The starting design is a 77-residue minibinder set against an apple (Malus) protein, the leucine-rich repeat-containing N-terminal plant-type domain-containing protein, or possibly just one domain of it. All structures here are models, so every effect on binding is a prediction rather than a measurement.

Target sequence: MSSNHFHGPIPSSFFMHAWNLTSFNVSNNAFSRYIPSSICLHSNPLIKVLDFSSNQFSGNIYHGFGRCSKLQIFHAGHNNLSGLFPEDIYNATKLEEVAVPLNSLYGGISHKIVNLTNLAILDLSFNQLSAVIPHGLGKLSRLKIVKLDFNILQGSLPQSLMNCTSLVELRLGQNNLE

Starting binder: SAFDELVSIFKEELKKYPDLIIEEYEDGESKIVIKSAGNKIMQVFLDGGDVRLYNFAKNEEDKKRFRKLLAEFLKFI

This is the structural model for those sequences.
Amino acid sequence: MSSNHFHGPIPSSFFMHAWNLTSFNVSNNAFSRYIPSSICLHSNPLIKVLDFSSNQFSGNIYHGFGRCSKLQIFHAGHNNLSGLFPEDIYNATKLEEVAVPLNSLYGGISHKIVNLTNLAILDLSFNQLSAVIPHGLGKLSRLKIVKLDFNILQGSLPQSLMNCTSLVELRLGQNNLE
Amino acid sequence: SAFDELVSIFKEELKKYPDLIIEEYEDGESKIVIKSAGNKIMQVFLDGGDVRLYNFAKNEEDKKRFRKLLAEFLKFI
């Protein structure tokens, strides 16, 4: 079966029976409503990969994903998501990739991003993020790719980014930076 | 222009590294390429709303040079 035409909400009952799940990838479908943070609330948090990208998910990203203590990959780009990026996700300190481009997220990037010491990919491009980029971002020595273009970020970049010796790509265009 | 200003900043920094070459291109996309012994170590696009920076440095000496140029880029932006 090669069809990617799944649609509607992800049934909440699915996660009541998925206690050994290490990867949940529903990308490139037509799923709608909220992305289900309940996957981290009811199951043993063995989840390493969550990929909700390229669907019709909407509303806020609700709290709960920080309970997935083994989470390495959180992808939710190309949806209709809005609201603030949830503060509890920064408790998932094994995160290596956070990619939520092409949504309508707003607010600032939290200073707690420094907790994600394994972060290699940060892609929050094409949102409505504002405020300054946290000065602690340069403490993330594993950063390789930083895409923050097409937002309303302001202020100057933290000079500490020069300490990101693994940096491969930096995109900053289409913001309100000085 | 912001492009010309950044080129000047990089040229001043490159006085510390006489073996590095800076190349400027404005045909299509405005970009700066910095090379060490013929190999790219940094590429920057700066044109209107376009701000992209790429790291090609592979050996430890070129990584140190990239870091210094990155610091100048970050001050400029």

The binder's fourth strand lies alongside a target strand. Binder Val51, Leu53 and Asn55 make backbone hydrogen bonds with target Leu172, Leu170 and Val168, respectively, and binder Gly49 continues the pairing with target Gln174. Next to this, the binder's second helix and tail cover a largely hydrophobic patch formed by target Leu157, Leu161 and Met162. Each variant below is built on and compared with the parent, meaning the best design up to that point.

## Variant 1: p.Leu74Tyr

Binder Leu74, in the second helix, rests against target Leu157, Gln159, Leu161 and Met162. With tyrosine there, the variant is predicted to bind worse and has no reliable docked position. A rigid ring tipped with a hydroxyl probably fits this mostly greasy site less well than leucine does. The starting design remains the parent.

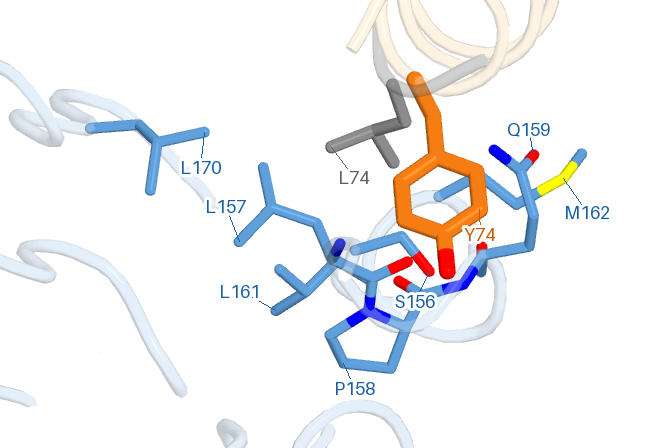
Binder p.Leu74Tyr laid onto the parent's pose near target Leu157, Gln159, Leu161 and Met162, with the old side chain gray, the new one orange and target residues blue. These views use one predicted model apiece and draw its polar contacts as dashes; only those that persist from model to model count as bonds in the text.

## Variant 2: p.Ile77Met

The binder's last residue, Ile77, touches target Leu157. Methionine comes out ahead in the prediction, and this variant becomes the parent. Met77 has the same partner, so no new contact explains the gain. Its flexible, unbranched chain may simply settle against Leu157 more comfortably.

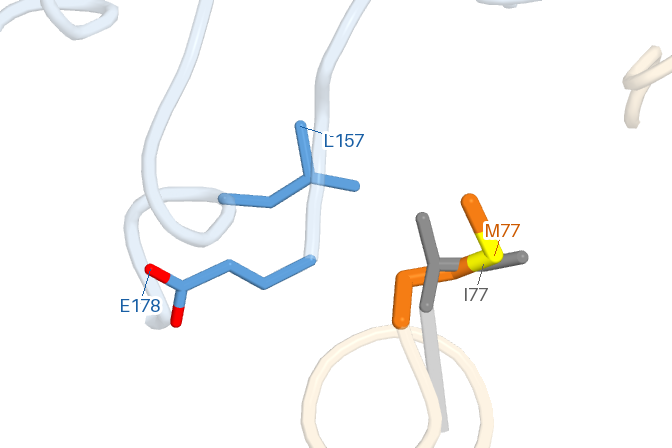
Binder p.Ile77Met with target Leu157 and Glu178.

## Variant 3: p.Leu70Phe and p.Ala71Gly

Binder Leu70 and Ala71 are neighbors in the second helix, and both lean on target Met162. The double swap is predicted to bind better, so both changes carry forward.

Phe70 keeps Met162 and also reaches target Leu161, Leu167 and Leu170. The backbone of Gly71 hydrogen bonds to target Gln159, while a backbone bond from binder Leu74 to that residue disappears. Plausibly the ring fills a hydrophobic hollow and glycine lets the helix sit close, but neither swap is tested alone, so the credit belongs to the pair.

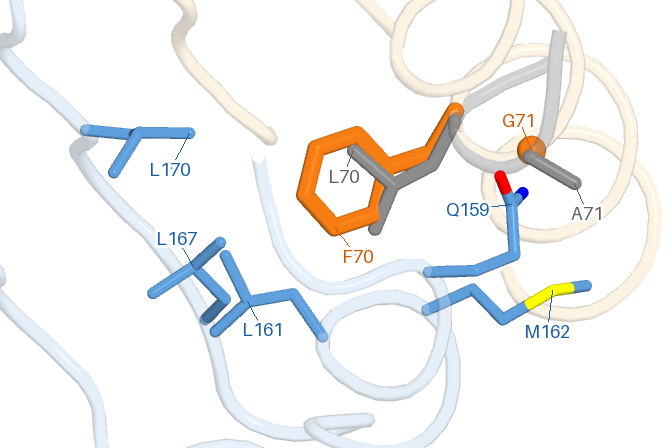
Binder p.Leu70Phe and p.Ala71Gly with target Gln159, Leu161, Met162, Leu167 and Leu170.

## Variant 4: p.Gly71Glu and p.Met77Ile

In the parent, Gly71 bonds through its backbone to target Gln159, and Met77 touches target Leu157. This variant falls far behind in the prediction and is dropped. The model cannot place it with confidence. Earlier designs dock with Ile77, so suspicion falls mainly on a long, charged glutamate where the helix approaches the target, though the two effects are not separated here.

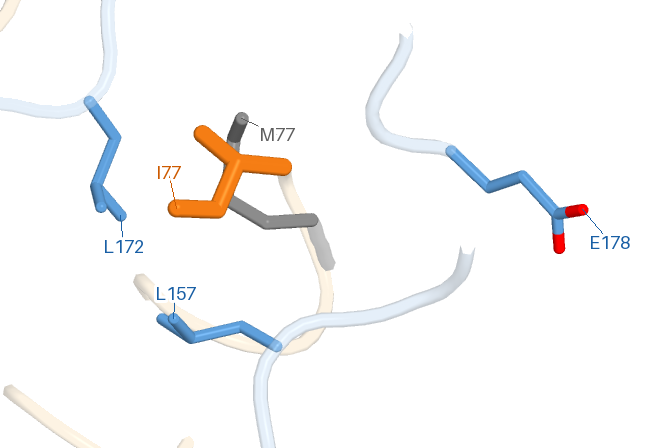
Binder p.Met77Ile with target Leu157, Leu172 and Glu178.

## Variant 5: p.Phe70Lys

Binder Phe70 nestles among target Leu161, Met162, Leu167 and Leu170. The lysine variant is predicted to bind far worse, with no dependable binding arrangement, and the parent stays. Leucine and phenylalanine both dock at this position, which suggests it needs a hydrophobic side chain. Lysine would bring a charge into nonpolar surroundings, where giving up its water is costly.

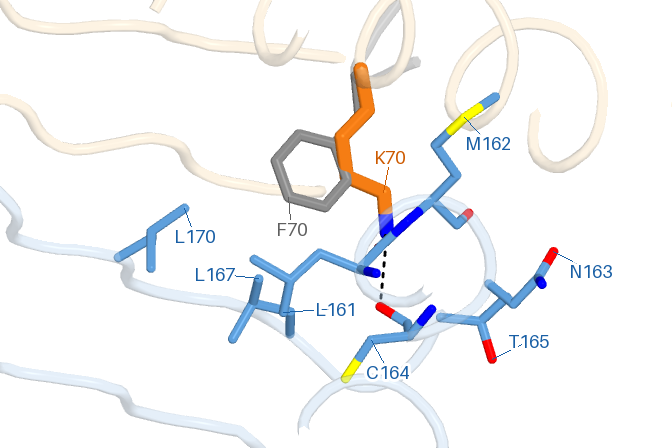
Binder p.Phe70Lys with target Leu161, Met162, Leu167 and Leu170.

## Variant 6: p.Phe73Leu

Binder Phe73, also in the second helix, only grazes target Leu157 and Leu170. Leucine comes out far behind in the prediction and is not kept.

Leu73 has no lasting contact with the target, and the strand pairing changes. Binder Gly49 loses its bond to target Gln174, and Val51 no longer rests on target Leu172 and Gly173. Meanwhile, binder Leu53 and Asn55 gain bonds to the backbone of target Glu169 and Thr165, respectively. Phe73 may therefore act as a brace that keeps the binder's helix and strand aligned.

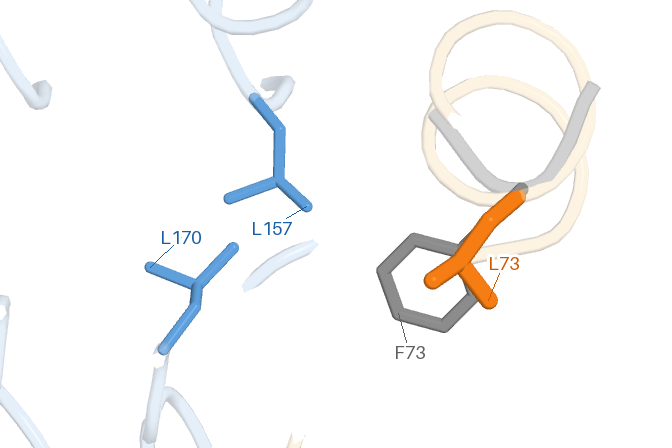
Binder p.Phe73Leu with target Leu157 and Leu170.

## Variant 7: p.Leu53Tyr and p.Gly71Thr

Both original residues bond through their backbones, Leu53 in the fourth strand to target Leu170 and Gly71 to target Gln159. Predicted binding is far worse, so neither swap is retained. No trustworthy complex emerges. Tyrosine could crowd the strand pairing, and threonine adds a branch where glycine leaves room. Either or both could be responsible.

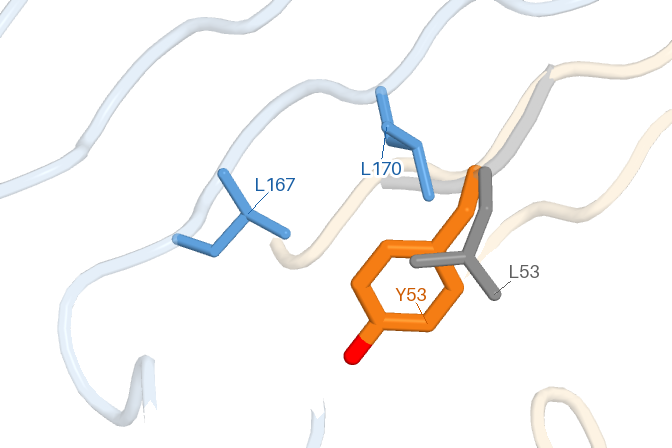
Binder p.Leu53Tyr with target Leu167 and Leu170.

## Variant 8: p.Leu53Arg and p.Leu74Met

Binder Leu53 pairs with target Leu170, while Leu74 covers target Leu157, Gln159, Leu161 and Met162. The prediction puts this variant far behind the parent, which stands. Its placement on the target is uncertain. Arginine's charge near the target's leucines is a likely problem, but methionine also gives up leucine's branched shape, and the blame cannot be divided.

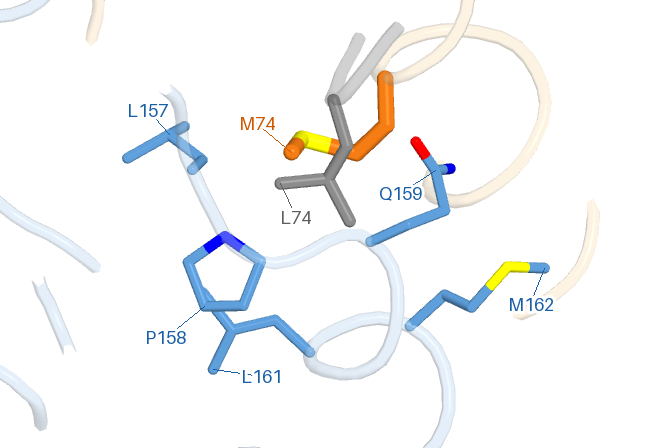
Binder p.Leu74Met laid onto the parent's pose near target Leu157, Gln159, Leu161 and Met162.

## Variant 9: p.Phe66Tyr and p.Arg67Glu

In the second helix, binder Phe66 makes no consistent target contact, and Arg67 lies against target Met162. Together the swaps are predicted to bind far worse and are discarded. The model finds no convincing way to dock the variant. Glutamate is shorter than arginine and opposite in charge, so it may cover Met162 poorly, while the added hydroxyl at 66 could disturb the binder's own packing.

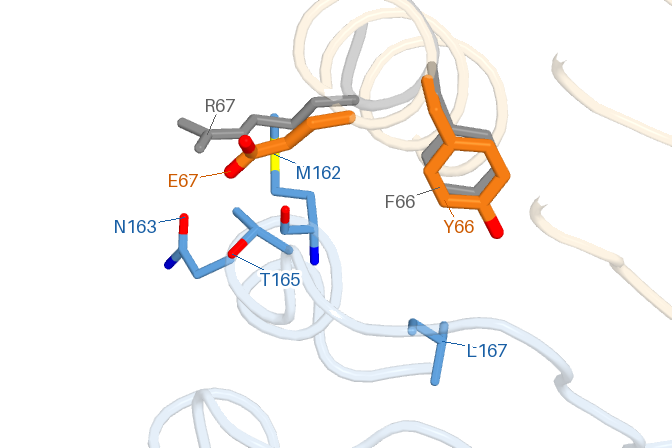
Binder p.Phe66Tyr and p.Arg67Glu laid onto the parent's pose near target Met162, Asn163, Thr165 and Leu167.

## Variant 10: p.Phe73Tyr

This swap adds a hydroxyl to binder Phe73, which brushes target Leu157 and Leu170. The variant comes out far behind in the prediction, leaving the parent in place. Tyr73 holds no persistent target contact, and the bond between binder Gly71 and target Gln159 is lost. Taken with the leucine variant, this suggests that the position needs both phenylalanine's shape and its nonpolar character.

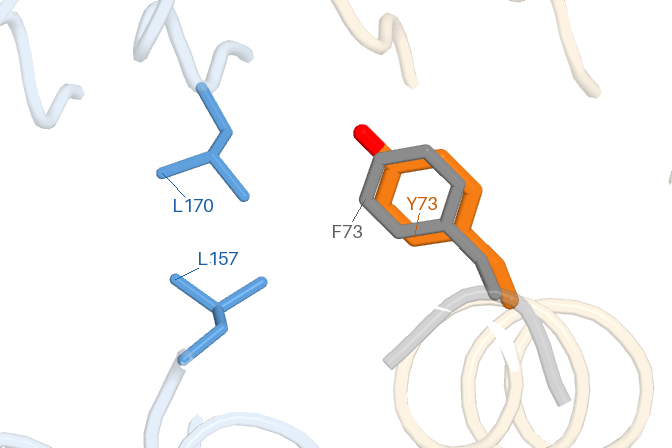
Binder p.Phe73Tyr with target Leu157 and Leu170.

## Variant 11: p.Asp4Lys and p.Glu72Lys

Binder Asp4 is in the first helix and Glu72 in the second, and neither regularly touches the target. The variant is predicted to bind better and takes over as parent. Neither lysine engages the target, so contacts do not explain the result. Replacing two acids with two bases may ease repulsion within the acid-rich binder, but that is a guess, and neither swap is isolated.

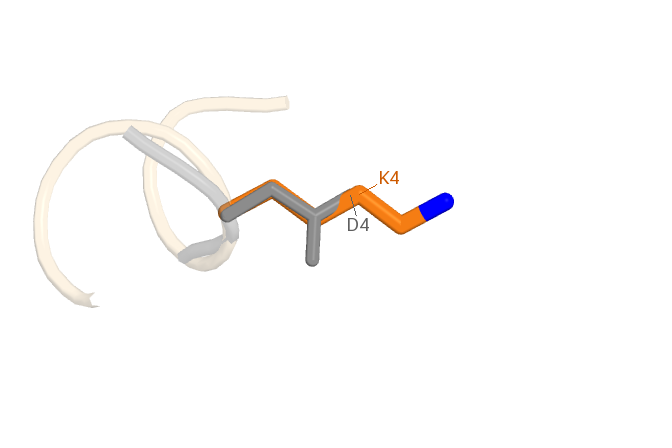
Binder p.Asp4Lys, with no target residue close enough to be drawn.

## Variant 12: p.Tyr54Leu

In the current parent, Tyr54 of the fourth strand both lies against target Glu169 and hydrogen bonds to it. With leucine, the design is predicted to bind far worse, so tyrosine stays. Leu54 still touches Glu169, but the hydrogen bond is gone. An acidic partner seems to favor a side chain that offers a donor as well as a broad surface.

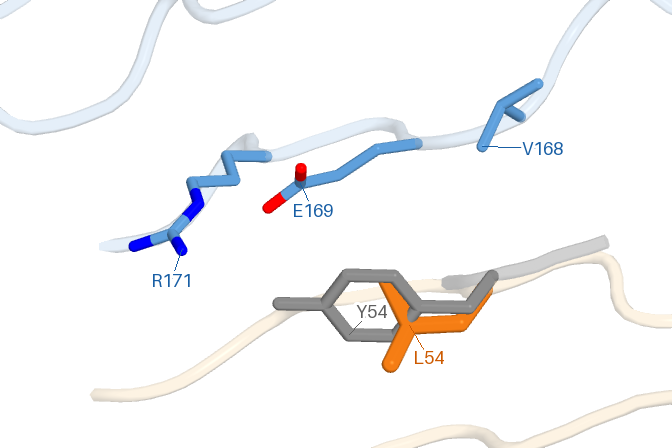
Binder p.Tyr54Leu with target Val168, Glu169 and Arg171.

## Variant 13: p.Ile22Leu

Binder Ile22 sits in the first strand, clear of the interface. The prediction is about level with the parent, and the swap is not adopted. Leu22 also stays off the target, and an exchange between similar hydrophobic residues here probably disturbs little.

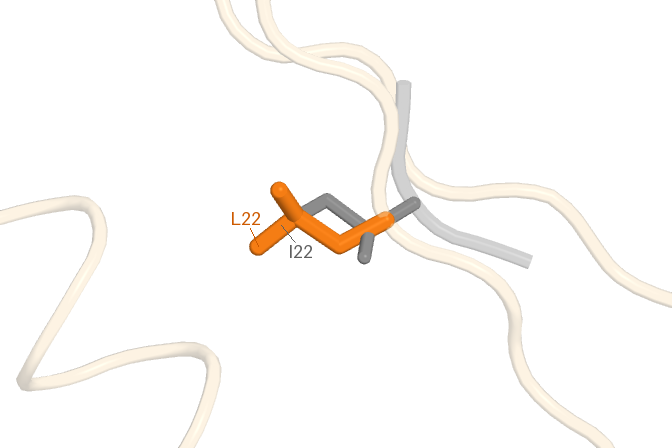
Binder p.Ile22Leu, with no target residue near enough to show.

## Variant 14: p.Asp47Gly

Binder Asp47, in the third strand, has no stable contact with the target. Glycine comes out ahead in the prediction and gives a new parent. Gly47 makes no lasting contact either, so the cause is unclear. It may relax the turn leading into the fourth strand, or help by removing another negative charge.

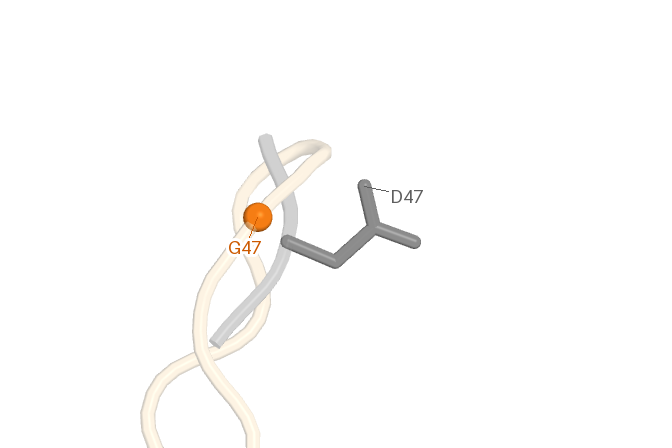
Binder p.Asp47Gly, with no target residue within drawing range.

## Variant 15: p.Gly49Pro

Binder Gly49, in the loop before the fourth strand, makes a backbone hydrogen bond with target Gln174. The proline variant is predicted to bind worse and is set aside. Pro49 keeps that bond and even adds contact with Gln174, so the contacts do not account for the drop. Proline's ring may strain a turn that glycine makes easily.

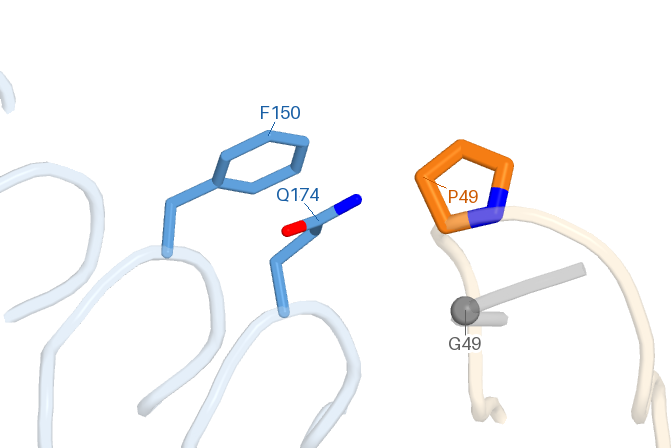
Binder p.Gly49Pro with target Phe150 and Gln174.

## What the predictions favor

The best design overall is variant 14, which carries p.Asp4Lys, p.Asp47Gly, p.Leu70Phe, p.Ala71Gly, p.Glu72Lys and p.Ile77Met. It is predicted to bind far better than the starting design, and its interface is modeled with confidence.

Final binder: SAFKELVSIFKEELKKYPDLIIEEYEDGESKIVIKSAGNKIMQVFLGGGDVRLYNFAKNEEDKKRFRKLFGKFLKFM

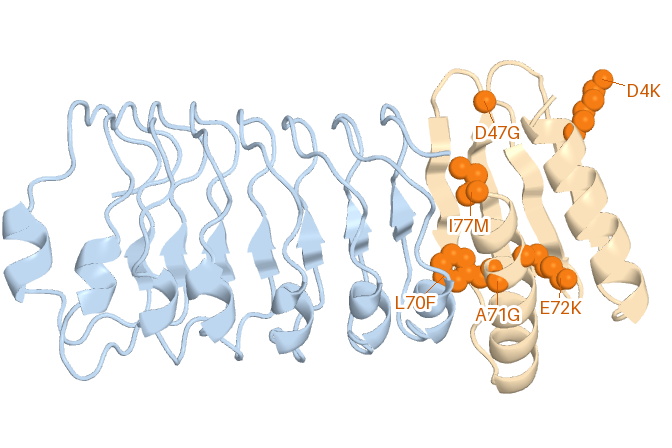
The whole final complex, with the target pale blue, the binder pale orange and the side chains that differ from the start as orange spheres.

The predictions favor a binder that pairs with the target's strand and covers the hydrophobic patch beside it. Binder Gly49, Val51, Leu53 and Asn55 supply the backbone pairing, with glycine preferred over proline at 49 and tyrosine preferred at 54 to hydrogen bond with target Glu169. Binder Arg52 sits near the like charge of target Arg171, but no variant tests it.

Over the patch, the favored set is a large nonpolar ring at binder position 70 together with glycine at 71, phenylalanine at 73, leucine at 74 and methionine at 77. Binder Arg67 borders the patch, hydrogen bonding to target Asn163 and the backbone of Met162. Away from the interface, replacing acidic residues helps in the variants tried, for uncertain reasons.

The predictions argue against a charge at 70, tyrosine at 73 or 74, and leucine at 54 or 73. Larger or charged residues at 53 and 71, and an acid at 67, also look risky, though that evidence comes only from paired swaps.